An arginine on a short helix of ferrous iron transport protein A reaches between the two chains of an antibody Fv, meeting acidic side chains from both. That protein is our target, and the Fv is the binder. All structures and outcomes here come from computation, not from experiment.

Target sequence: MSQSMLSATMSTARQSATCRYPLCDCTPGQACRLVSIDGNRALINRLMGLGVRIGAEIRVVQQRGQDVVITSTGNRIALGGVIARHLQVESLT

Starting binder: VH: EVQLQQSGPELVKPGASVKMSCKASGYTFTDYAMHWVKQKPGQGLEWIGFIMPAYGYTKYNEKFKGKATLTSDKSSSTAYMELSSLTSKDSAVYYCARDNQDLDALDYWGQGTTLTVSS VL: DVLMTQTPLSLPVSLGDQASISCRSSQSLLDDDGYNFLEWYLQKPGQSPKLLIYKGSNRFSGVPDRFSGSGSGTDFTLKISRVEAEDLGVYYCFQDLDFPLTFGGGTKLEIK

A model of the two together, with the target as the first chain:
């Protein structure tokens, strides 16, 4: 029972590594890869101007509620939760 | 001088696939997104999607998901669009167009590729 | 999807006339910085589209000053102060703020 339930939980977590999810749902310290930006063109332009790069490794260094601070390509970037939910990521190991 | 040279006209049978190309010159290919636009004969323009060659990132009009696949080859400065499961509704002229982020506009367009799907 | 409505669909003119083409969007095209994500393109017969106006009102390089764009938010106008033969063709507005990106239906500028 407990071993089967732990396997299901770990399978769900590993299944999340193959699925896209919002950046605001990442755990601090977790390495992720940015796979898409699901906002309008003005948002994409703003994020690119801040140094956010699609395909790059992102590491969450701080999280408060939905708000996050990330590192990406050597840049430290603070994102509000409204913005962070538009960044779709996949977990890295 | 910026140029976008598209591949020649295609005549194909229903159910086939076609892959057309858009070769860029006169600028740094990876600095600009490339858009694709459909125009049926005597009709208006319809946005298909874009690719960012630097990242391989694509965004599609939902209408064209499963129909169109956008790729690029950085070494040849060439963007590609593959259209699958062709029907007569896919007969159109297809344009590539460069996205200039400083203008937020499609500043240069290819000459178009005519696709005719007939049995 | 943002609906782009152009009027008129056909605009017959004499050479030297002023022409005015309207484009209305179903949603505001202003971003938070006050930029309009609206362009105008001209497609001459047998040619690919060419950029005329970007960000609602800015002329692209090489576009004659008889072309002017105006308006903001949801209502935009393209004006041609003195129509020349080379101006004939189909004019399209285009919004590139919200995905999917959408064109207006076109306005054919033609000789009376």
């Amino acid at each position: 029972m407990s071993q089967s339930m732990l396997s299901a939980t770990m399978s769900t977590a590993r299944q999340s590594a193959t699925c896209r999810y919002p950046l605001c749902d990442c755990t601090p310290g977790q390495a992720c890869r940015l796979v898409s930006i699901d906002g309008n063109r003005a948002l994409i332009n703003r994020l690119m101007g801040l140094g956010v790069r699609i395909g790059a490794e992102i590491r969450v260094v701080q999280q408060r509620g939905q708000d996050v601070v990330i590192t990406s390509t050597g840049n430290r970037i603070a994102l509000g939760g409204v913005i962070a939910r538009h960044l779709q990521v996949e977990s890295l190991t | 001088e910026v140029q976008l040279q598209q591949s020649g006209p295609e005549l194909v049978k229903p159910g086939a696939s076609v892959k057309m190309s858009c070769k860029a010159s006169g600028y740094t290919f990876t600095d600009y997104a490339m858009h694709w636009v459909k125009q049926k004969p005597g009709q208006g323009l319809e946005w298909i999607g874009f690719i960012m060659p630097a990242y391989g990132y694509t965004k599609y009009n939902e209408k064209f998901k499963g129909k169109a696949t956008l790729t690029s080859d950085k070494s040849s400065s060439t963007a590609y669009m593959e259209l699958s499961s062709l029907t007569s509704k896919d007969s159109a002229v297809y344009y590539c167009a460069r996205d200039n982020q400083d203008l937020d506009a499609l500043d240069y367009w290819g000459q178009g590729t005519t696709l005719t799907v007939s049995s | 999807d943002v609906l782009m409505t152009q009027t008129p669909l056909s605009l017959p003119v004499s050479l030297g006339d002023q022409a005015s083409i309207s484009c209305r969007s179903s949603q505001s095209l202003l971003d938070d910085d006050g930029y309009n994500f609206l362009e105008w393109y001209l497609q001459k017969p047998g040619q690919s589209p060419k950029l005329l106006i970007y960000k609602g009102s800015n002329r692209f390089s090489g576009v004659p000053d008889r072309f002017s764009g105006s308006g903001s938010g949801t209502d935009f106008t393209l004006k041609i102060s003195r129509v020349e033969a080379e101006d004939l063709g189909v004019y399209y507005c285009f919004q590139d703020l919200d995905f999917p990106l959408t064109f207006g239906g076109g306005t054919k500028l033609e000789i009376k």

Binder residues are marked HC (heavy chain) or LC (light chain) and numbered sequentially along each chain; unmarked residues belong to the target. At the start, that arginine, Arg41, forms salt bridges with HC Asp99, HC Asp104 and LC Asp96. The light chain also covers neighboring Asn40 and Ala42, while the CDR-H2 loop lies across Met48, Arg53 and Ile54. Each candidate is built from the best design so far, and its replacements carry forward only if it improves on that design.

## HC M52A and LC F37Y

Is pairing HC M52A with LC F37Y beneficial, detrimental or neutral?

Prediction: Strongly detrimental.

HC Met52 rests against Met48, and LC Phe37 against Arg41 and Ala42. With the first shortened and the second given a hydroxyl, no reliable binding pose emerges. Lost hydrophobic contact is a plausible cause, but this candidate cannot separate the two replacements.

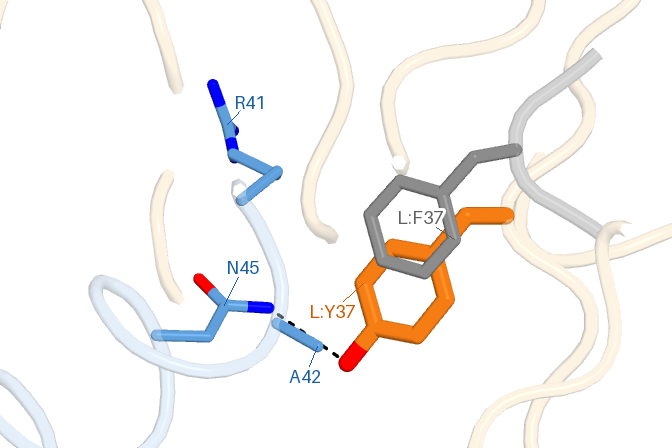
LC F37Y beside Arg41, Ala42 and Asn45, with the old side chain gray, the new one orange and target residues blue. These views use one predicted model apiece and draw its polar contacts as dashes; the discussion ignores those that don't recur across predictions.

## HC M52I

Could HC M52I strengthen binding?

Prediction: No, it likely weakens it.

Isoleucine gives up methionine's contact with Met48 and only grazes Ile54, while HC Asp104 loses its salt bridge to Arg41. Both side chains are hydrophobic, so methionine's reach and flexibility probably matter here.

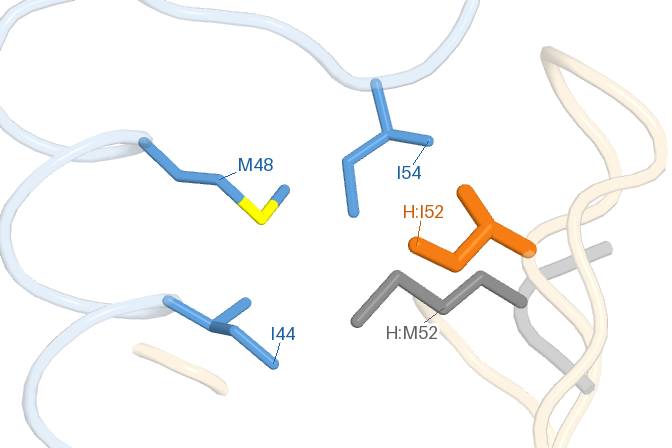
HC M52I near Ile44, Met48 and Ile54.

## LC F37Y, D96S and L97E

Would LC F37Y, D96S and L97E together raise or lower binding?

Prediction: Raise it, most likely. All three carry forward.

In CDR-L3, LC Ser96 trades the salt bridge to Arg41 for a hydrogen bond, and LC Glu97 hydrogen-bonds to Asn40 but loses leucine's backbone link to Arg41. LC Tyr37 lies against Asn40 and Ala42. The binder shifts, adding CDR-H2 contacts with Asn45 and Met48, while HC Asp104 loses its salt bridge and its bond to Asn45. No single replacement can yet take the credit.

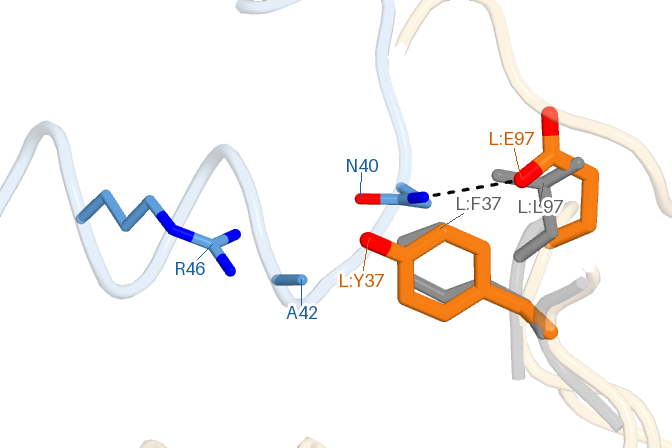
LC F37Y and L97E near Asn40, Ala42 and Arg46, with the old binder overlaid on the new pose.

## LC E97L

Does LC E97L make a better binder than the best design so far?

Prediction: Yes, it does, and leucine stays.

The side-chain hydrogen bond to Asn40 gives way to packing, and the backbone-to-backbone bond with Arg41 returns. The pose moves again: HC Asp31 pairs with Arg53, HC Met52 reaches Ile54, and HC Tyr55 leaves Met48 and meets Gly55. The previous gain apparently comes despite the glutamate.

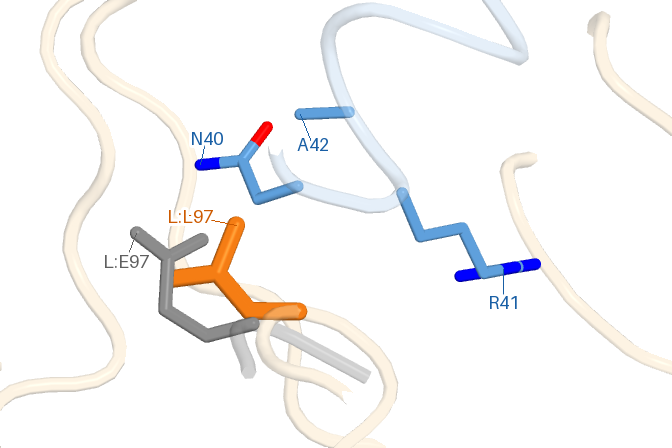
LC E97L near Asn40, Arg41 and Ala42, with the old binder overlaid on the new pose.

## LC S96D

Is LC S96D expected to increase affinity?

Prediction: No, a large decrease is expected.

LC Ser96 holds Arg41 through both its backbone and its hydroxyl. Aspartate substitutes a salt bridge, but the heavy chain loses links to Arg53, Ala56 and Asn45. With HC Asp99 and LC Glu39 already beside the arginine, another negative charge may overcrowd the pocket.

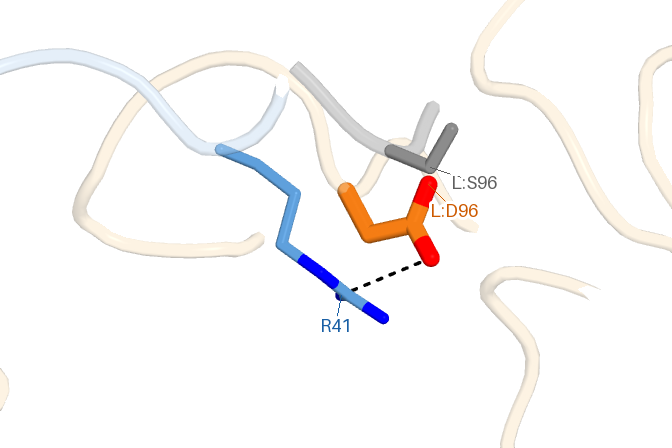
LC S96D beside Arg41.

## LC E39S and S96N

Does a candidate with LC E39S and S96N at least match the best design so far?

Prediction: No, it falls short.

LC Ser39 has no lasting target contact to replace glutamate's salt bridge with Arg41. LC Asn96 still hydrogen-bonds to that arginine, though no longer through its backbone. HC Asp104 gains a salt bridge there, seemingly too little compensation, as heavy-chain contacts with Arg53, Ile54 and Gly55 also go.

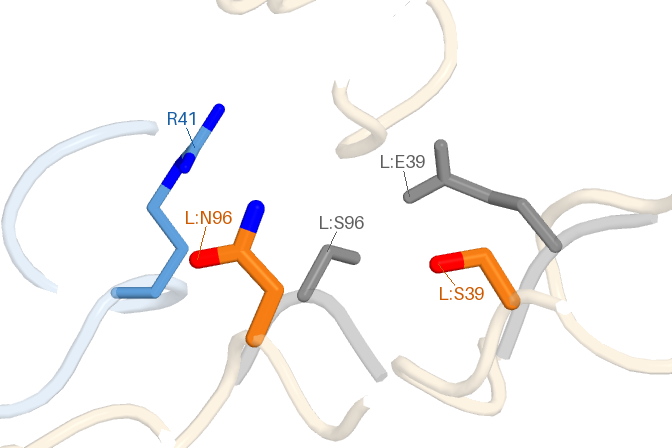
LC S96N and E39S around Arg41.

## HC Q101D

Which label fits HC Q101D: beneficial, detrimental or neutral?

Prediction: Detrimental.

HC Gln101, in CDR-H3, lies along both Asn45 and Met48, whereas aspartate reaches only Asn45. A shorter, charged side chain is probably a poor neighbor for the hydrophobic methionine.

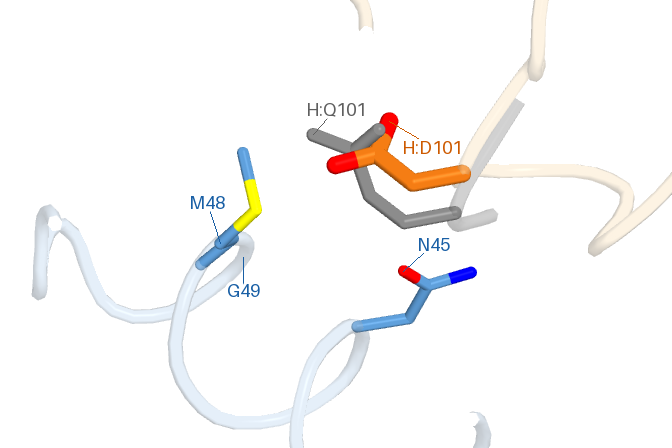
HC Q101D beside Asn45, Met48 and Gly49.

## HC Y57K with LC S96E and L97H

Could HC Y57K, LC S96E and LC L97H boost binding?

Prediction: No, they likely reduce it sharply.

Beforehand, HC Tyr57 leans on Ile54, and LC Ser96 and LC Leu97 hydrogen-bond to Arg41. Afterward, the binder cannot be placed with confidence. Losing an aromatic surface and adding an acid near the arginine could both contribute.

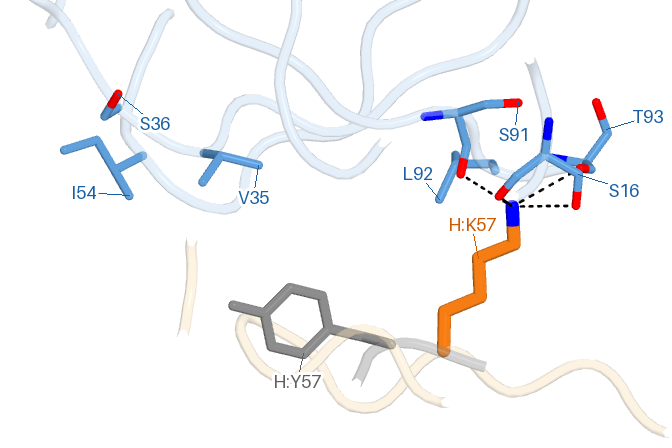
HC Y57K with target residues including Val35, Ser36 and Ile54.

## HC D99R with LC D31N and E39A

Should we expect HC D99R, LC D31N and LC E39A to raise or lower binding?

Prediction: Lower it, most likely by a lot.

HC Asp99 and LC Glu39 both form salt bridges with Arg41, while LC Asp31 contacts Asn40 and Ala42. The candidate has no dependable pose. Removing these acids and setting a positive charge beside Arg41 plausibly turns attraction into repulsion.

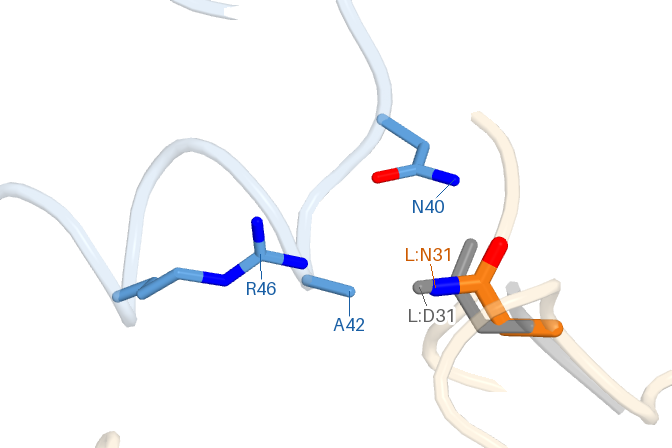
LC D31N near Asn40, Ala42 and Arg46, with the candidate overlaid on the earlier pose.

## HC D31W, D99L and D104W

Is the version with HC D31W, D99L and D104W a better binder?

Prediction: No, it is a far poorer one.

HC Asp31 pairs with Arg53, and the other two aspartates engage Arg41 and Asn45. Bulky hydrophobic side chains cannot reproduce their charge pairing, which may be why no convincing complex appears.

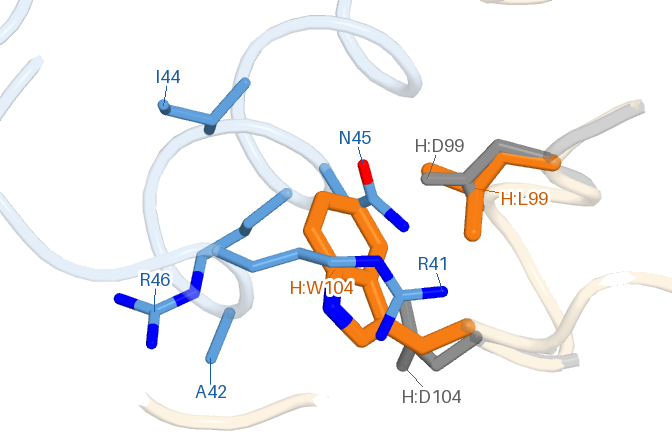
HC D104W and D99L near Arg41 and Asn45, with the candidate overlaid on the earlier pose.

## LC Y37F and F99Y

Are LC Y37F and F99Y expected to increase affinity?

Prediction: Yes, an increase is expected. Both carry forward.

Each ring keeps its partners: Ala42 for LC Phe37, and Asn40, Arg41 and Ile44 for LC Tyr99. Nearby, LC Asp31 loses its hydrogen bond to Asn40. These contacts do not explain the gain.

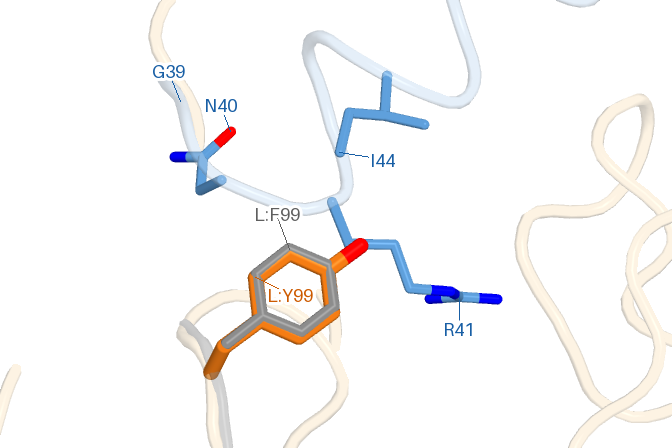
LC F99Y beside Gly39, Asn40, Arg41 and Ile44.

## HC A105W

With the best design so far as the bar, does HC A105W clear it?

Prediction: No, it falls far short.

Tryptophan, like alanine, only brushes Arg41. Its CDR-H3 neighbors gain contacts along the target helix, but HC Asp31 and HC Tyr55 let go of Arg53, and HC Met52 leaves Met48. The extra bulk seems to rearrange the interface at the expense of the other heavy-chain loops.

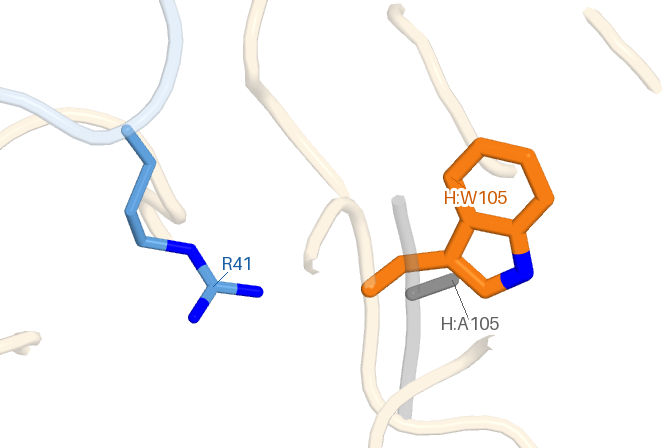
HC A105W near Arg41, with the old binder overlaid on the new pose.

## HC A105D and LC S96H

Is combining HC A105D with LC S96H beneficial, detrimental or neutral?

Prediction: Severely detrimental.

HC Ala105 sits at the edge of Arg41, which LC Ser96 hydrogen-bonds to directly. Replacing both leaves no trustworthy pose. Another acid and a larger ring may each be more than this pocket accommodates.

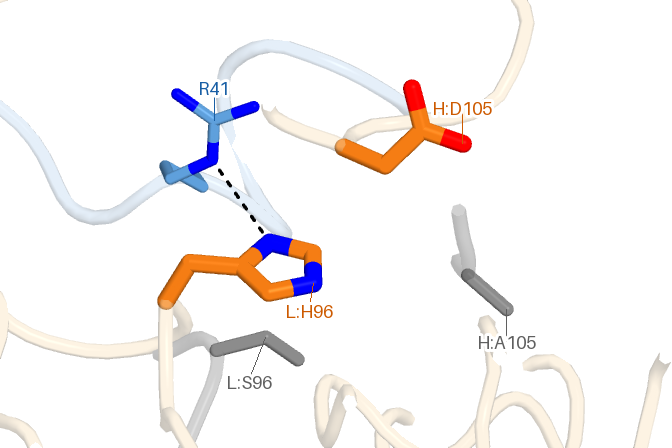
LC S96H and HC A105D around Arg41.

## LC F37Y

Could LC F37Y alone boost binding?

Prediction: No, binding likely stays about level, so phenylalanine remains.

Either ring rests on Ala42, and tyrosine restores the hydrogen bond from LC Asp31 to Asn40 without clear benefit. This points to LC F99Y as the likely source of the earlier paired gain.

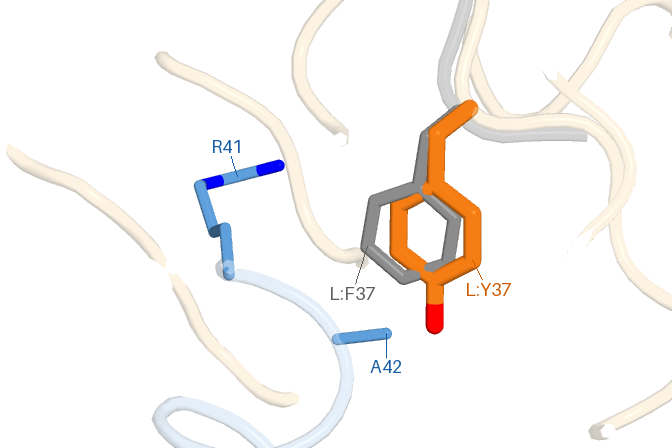
LC F37Y beside Arg41 and Ala42.

## HC D104W with LC S96W and L101E

Would HC D104W, LC S96W and LC L101E raise or lower binding?

Prediction: Most likely lower it, and steeply.

All three original residues touch Arg41: HC Asp104 and LC Ser96 through hydrogen bonds, LC Leu101 through packing. The new pose is too uncertain to read, but two tryptophans and a glutamate could well obstruct the space the arginine occupies.

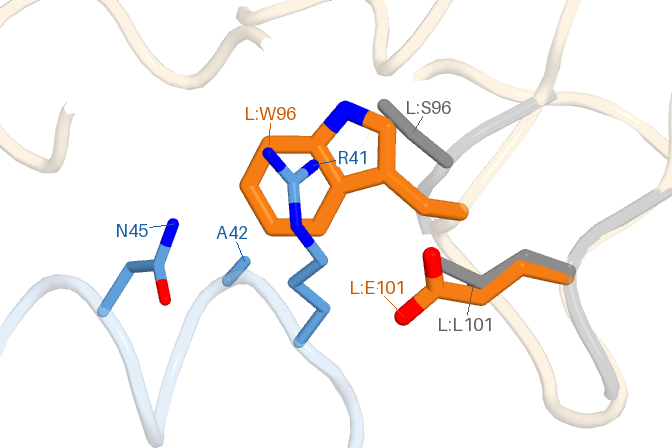
LC S96W and L101E near Arg41, Ala42 and Asn45, with the candidate overlaid on the earlier pose.

## LC Y35D

Does LC Y35D give a better binder than the best design so far?

Prediction: No, they are roughly on par, and tyrosine stays.

Neither side chain at this CDR-L1 position keeps a consistent contact with the target, which probably explains why such a large chemical change matters so little.

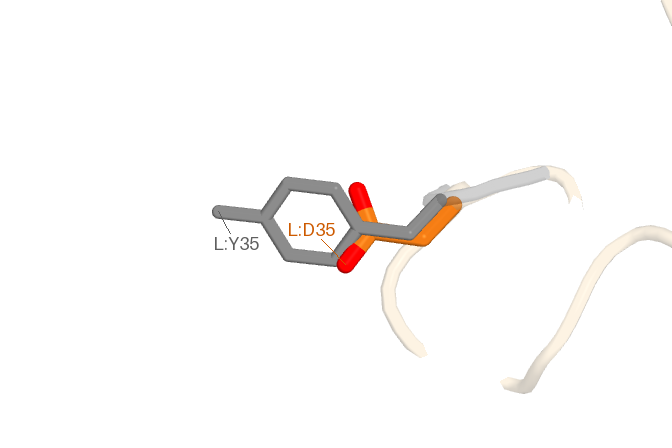
LC Y35D, with no target residue close enough to draw.

## HC D31W, Y55S and Y57V

Should affinity increase with HC D31W, Y55S and Y57V?

Prediction: No, a large decrease is expected.

HC Trp31 merely skims Met48 and Arg53, with the salt bridge gone. Where HC Tyr55 covers Arg53 through Ala56, serine offers just a hydrogen bond to the backbone of Ile54. HC Val57 keeps Ile54 but loses Ser36. Together, the replacements appear to strip this patch of both charge pairing and broad aromatic cover.

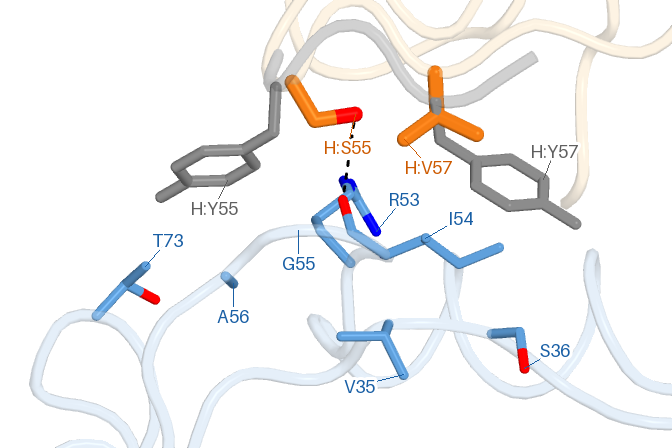
HC Y55S and Y57V near Ser36, Arg53, Ile54, Gly55 and Ala56.

## HC Q101T and LC S96E

Is a candidate with HC Q101T and LC S96E at least as good as the best design so far?

Prediction: No, it misses by a wide margin.

HC Thr101 loses glutamine's contacts with Asn45 and Met48 and scarcely reaches Arg41. LC Glu96 exchanges serine's hydrogen bonds for a salt bridge to Arg41, and HC Asp104 gains one too, yet contacts with Arg53 and Gly55 disappear. As with LC S96D, more charge pairing at one arginine seems to cost the hold on the other, though either replacement could be responsible.

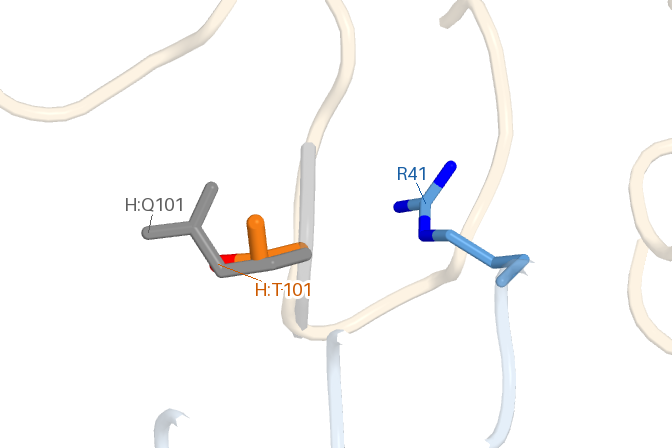
HC Q101T near Arg41, with the old binder overlaid on the new pose.

## What this target wants

The best design overall comes from the LC Y37F and F99Y candidate. It differs from the start only by LC D96S and F99Y, yet is predicted to be a far better binder, with a confidently modelled interface.

Final binder: VH: EVQLQQSGPELVKPGASVKMSCKASGYTFTDYAMHWVKQKPGQGLEWIGFIMPAYGYTKYNEKFKGKATLTSDKSSSTAYMELSSLTSKDSAVYYCARDNQDLDALDYWGQGTTLTVSS VL: DVLMTQTPLSLPVSLGDQASISCRSSQSLLDDDGYNFLEWYLQKPGQSPKLLIYKGSNRFSGVPDRFSGSGSGTDFTLKISRVEAEDLGVYYCFQSLDYPLTFGGGTKLEIK

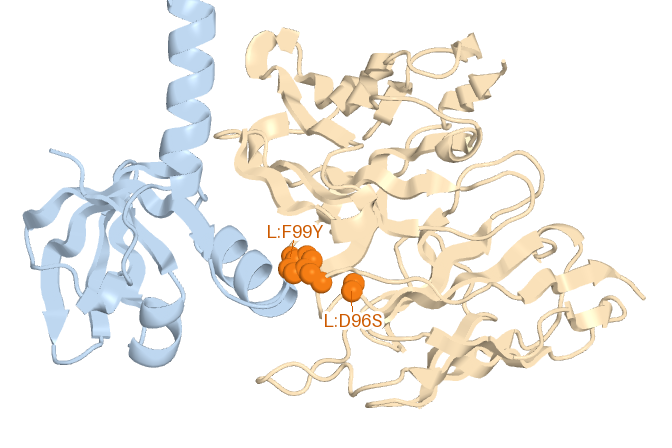
The final complex, with the target pale blue, the binder pale orange and the side chains changed by LC D96S and F99Y as orange spheres.

The predictions favor a pocket for Arg41 that is acidic without being crowded. HC Asp99 and LC Glu39 supply the salt bridges, while small, neutral LC Ser96 and the backbones of HC Asp104 and LC Leu97 supply hydrogen bonds. LC Tyr99 and LC Leu101 provide packing. Beside Ala42, either phenylalanine or tyrosine serves at LC position 37.

They also favor a broad hold on the neighboring patch: long, flexible HC Met52 and HC Gln101 against Met48, acidic HC Asp31 opposite Arg53, and aromatic HC Tyr55 and HC Tyr57 around Ile54. They argue against an acid at LC position 96, bulk at HC position 105, and combinations that remove the pocket's acids or shrink the CDR-H2 rings. An extra salt bridge to Arg41 looks like a poor trade when the contacts around Arg53 are lost with it.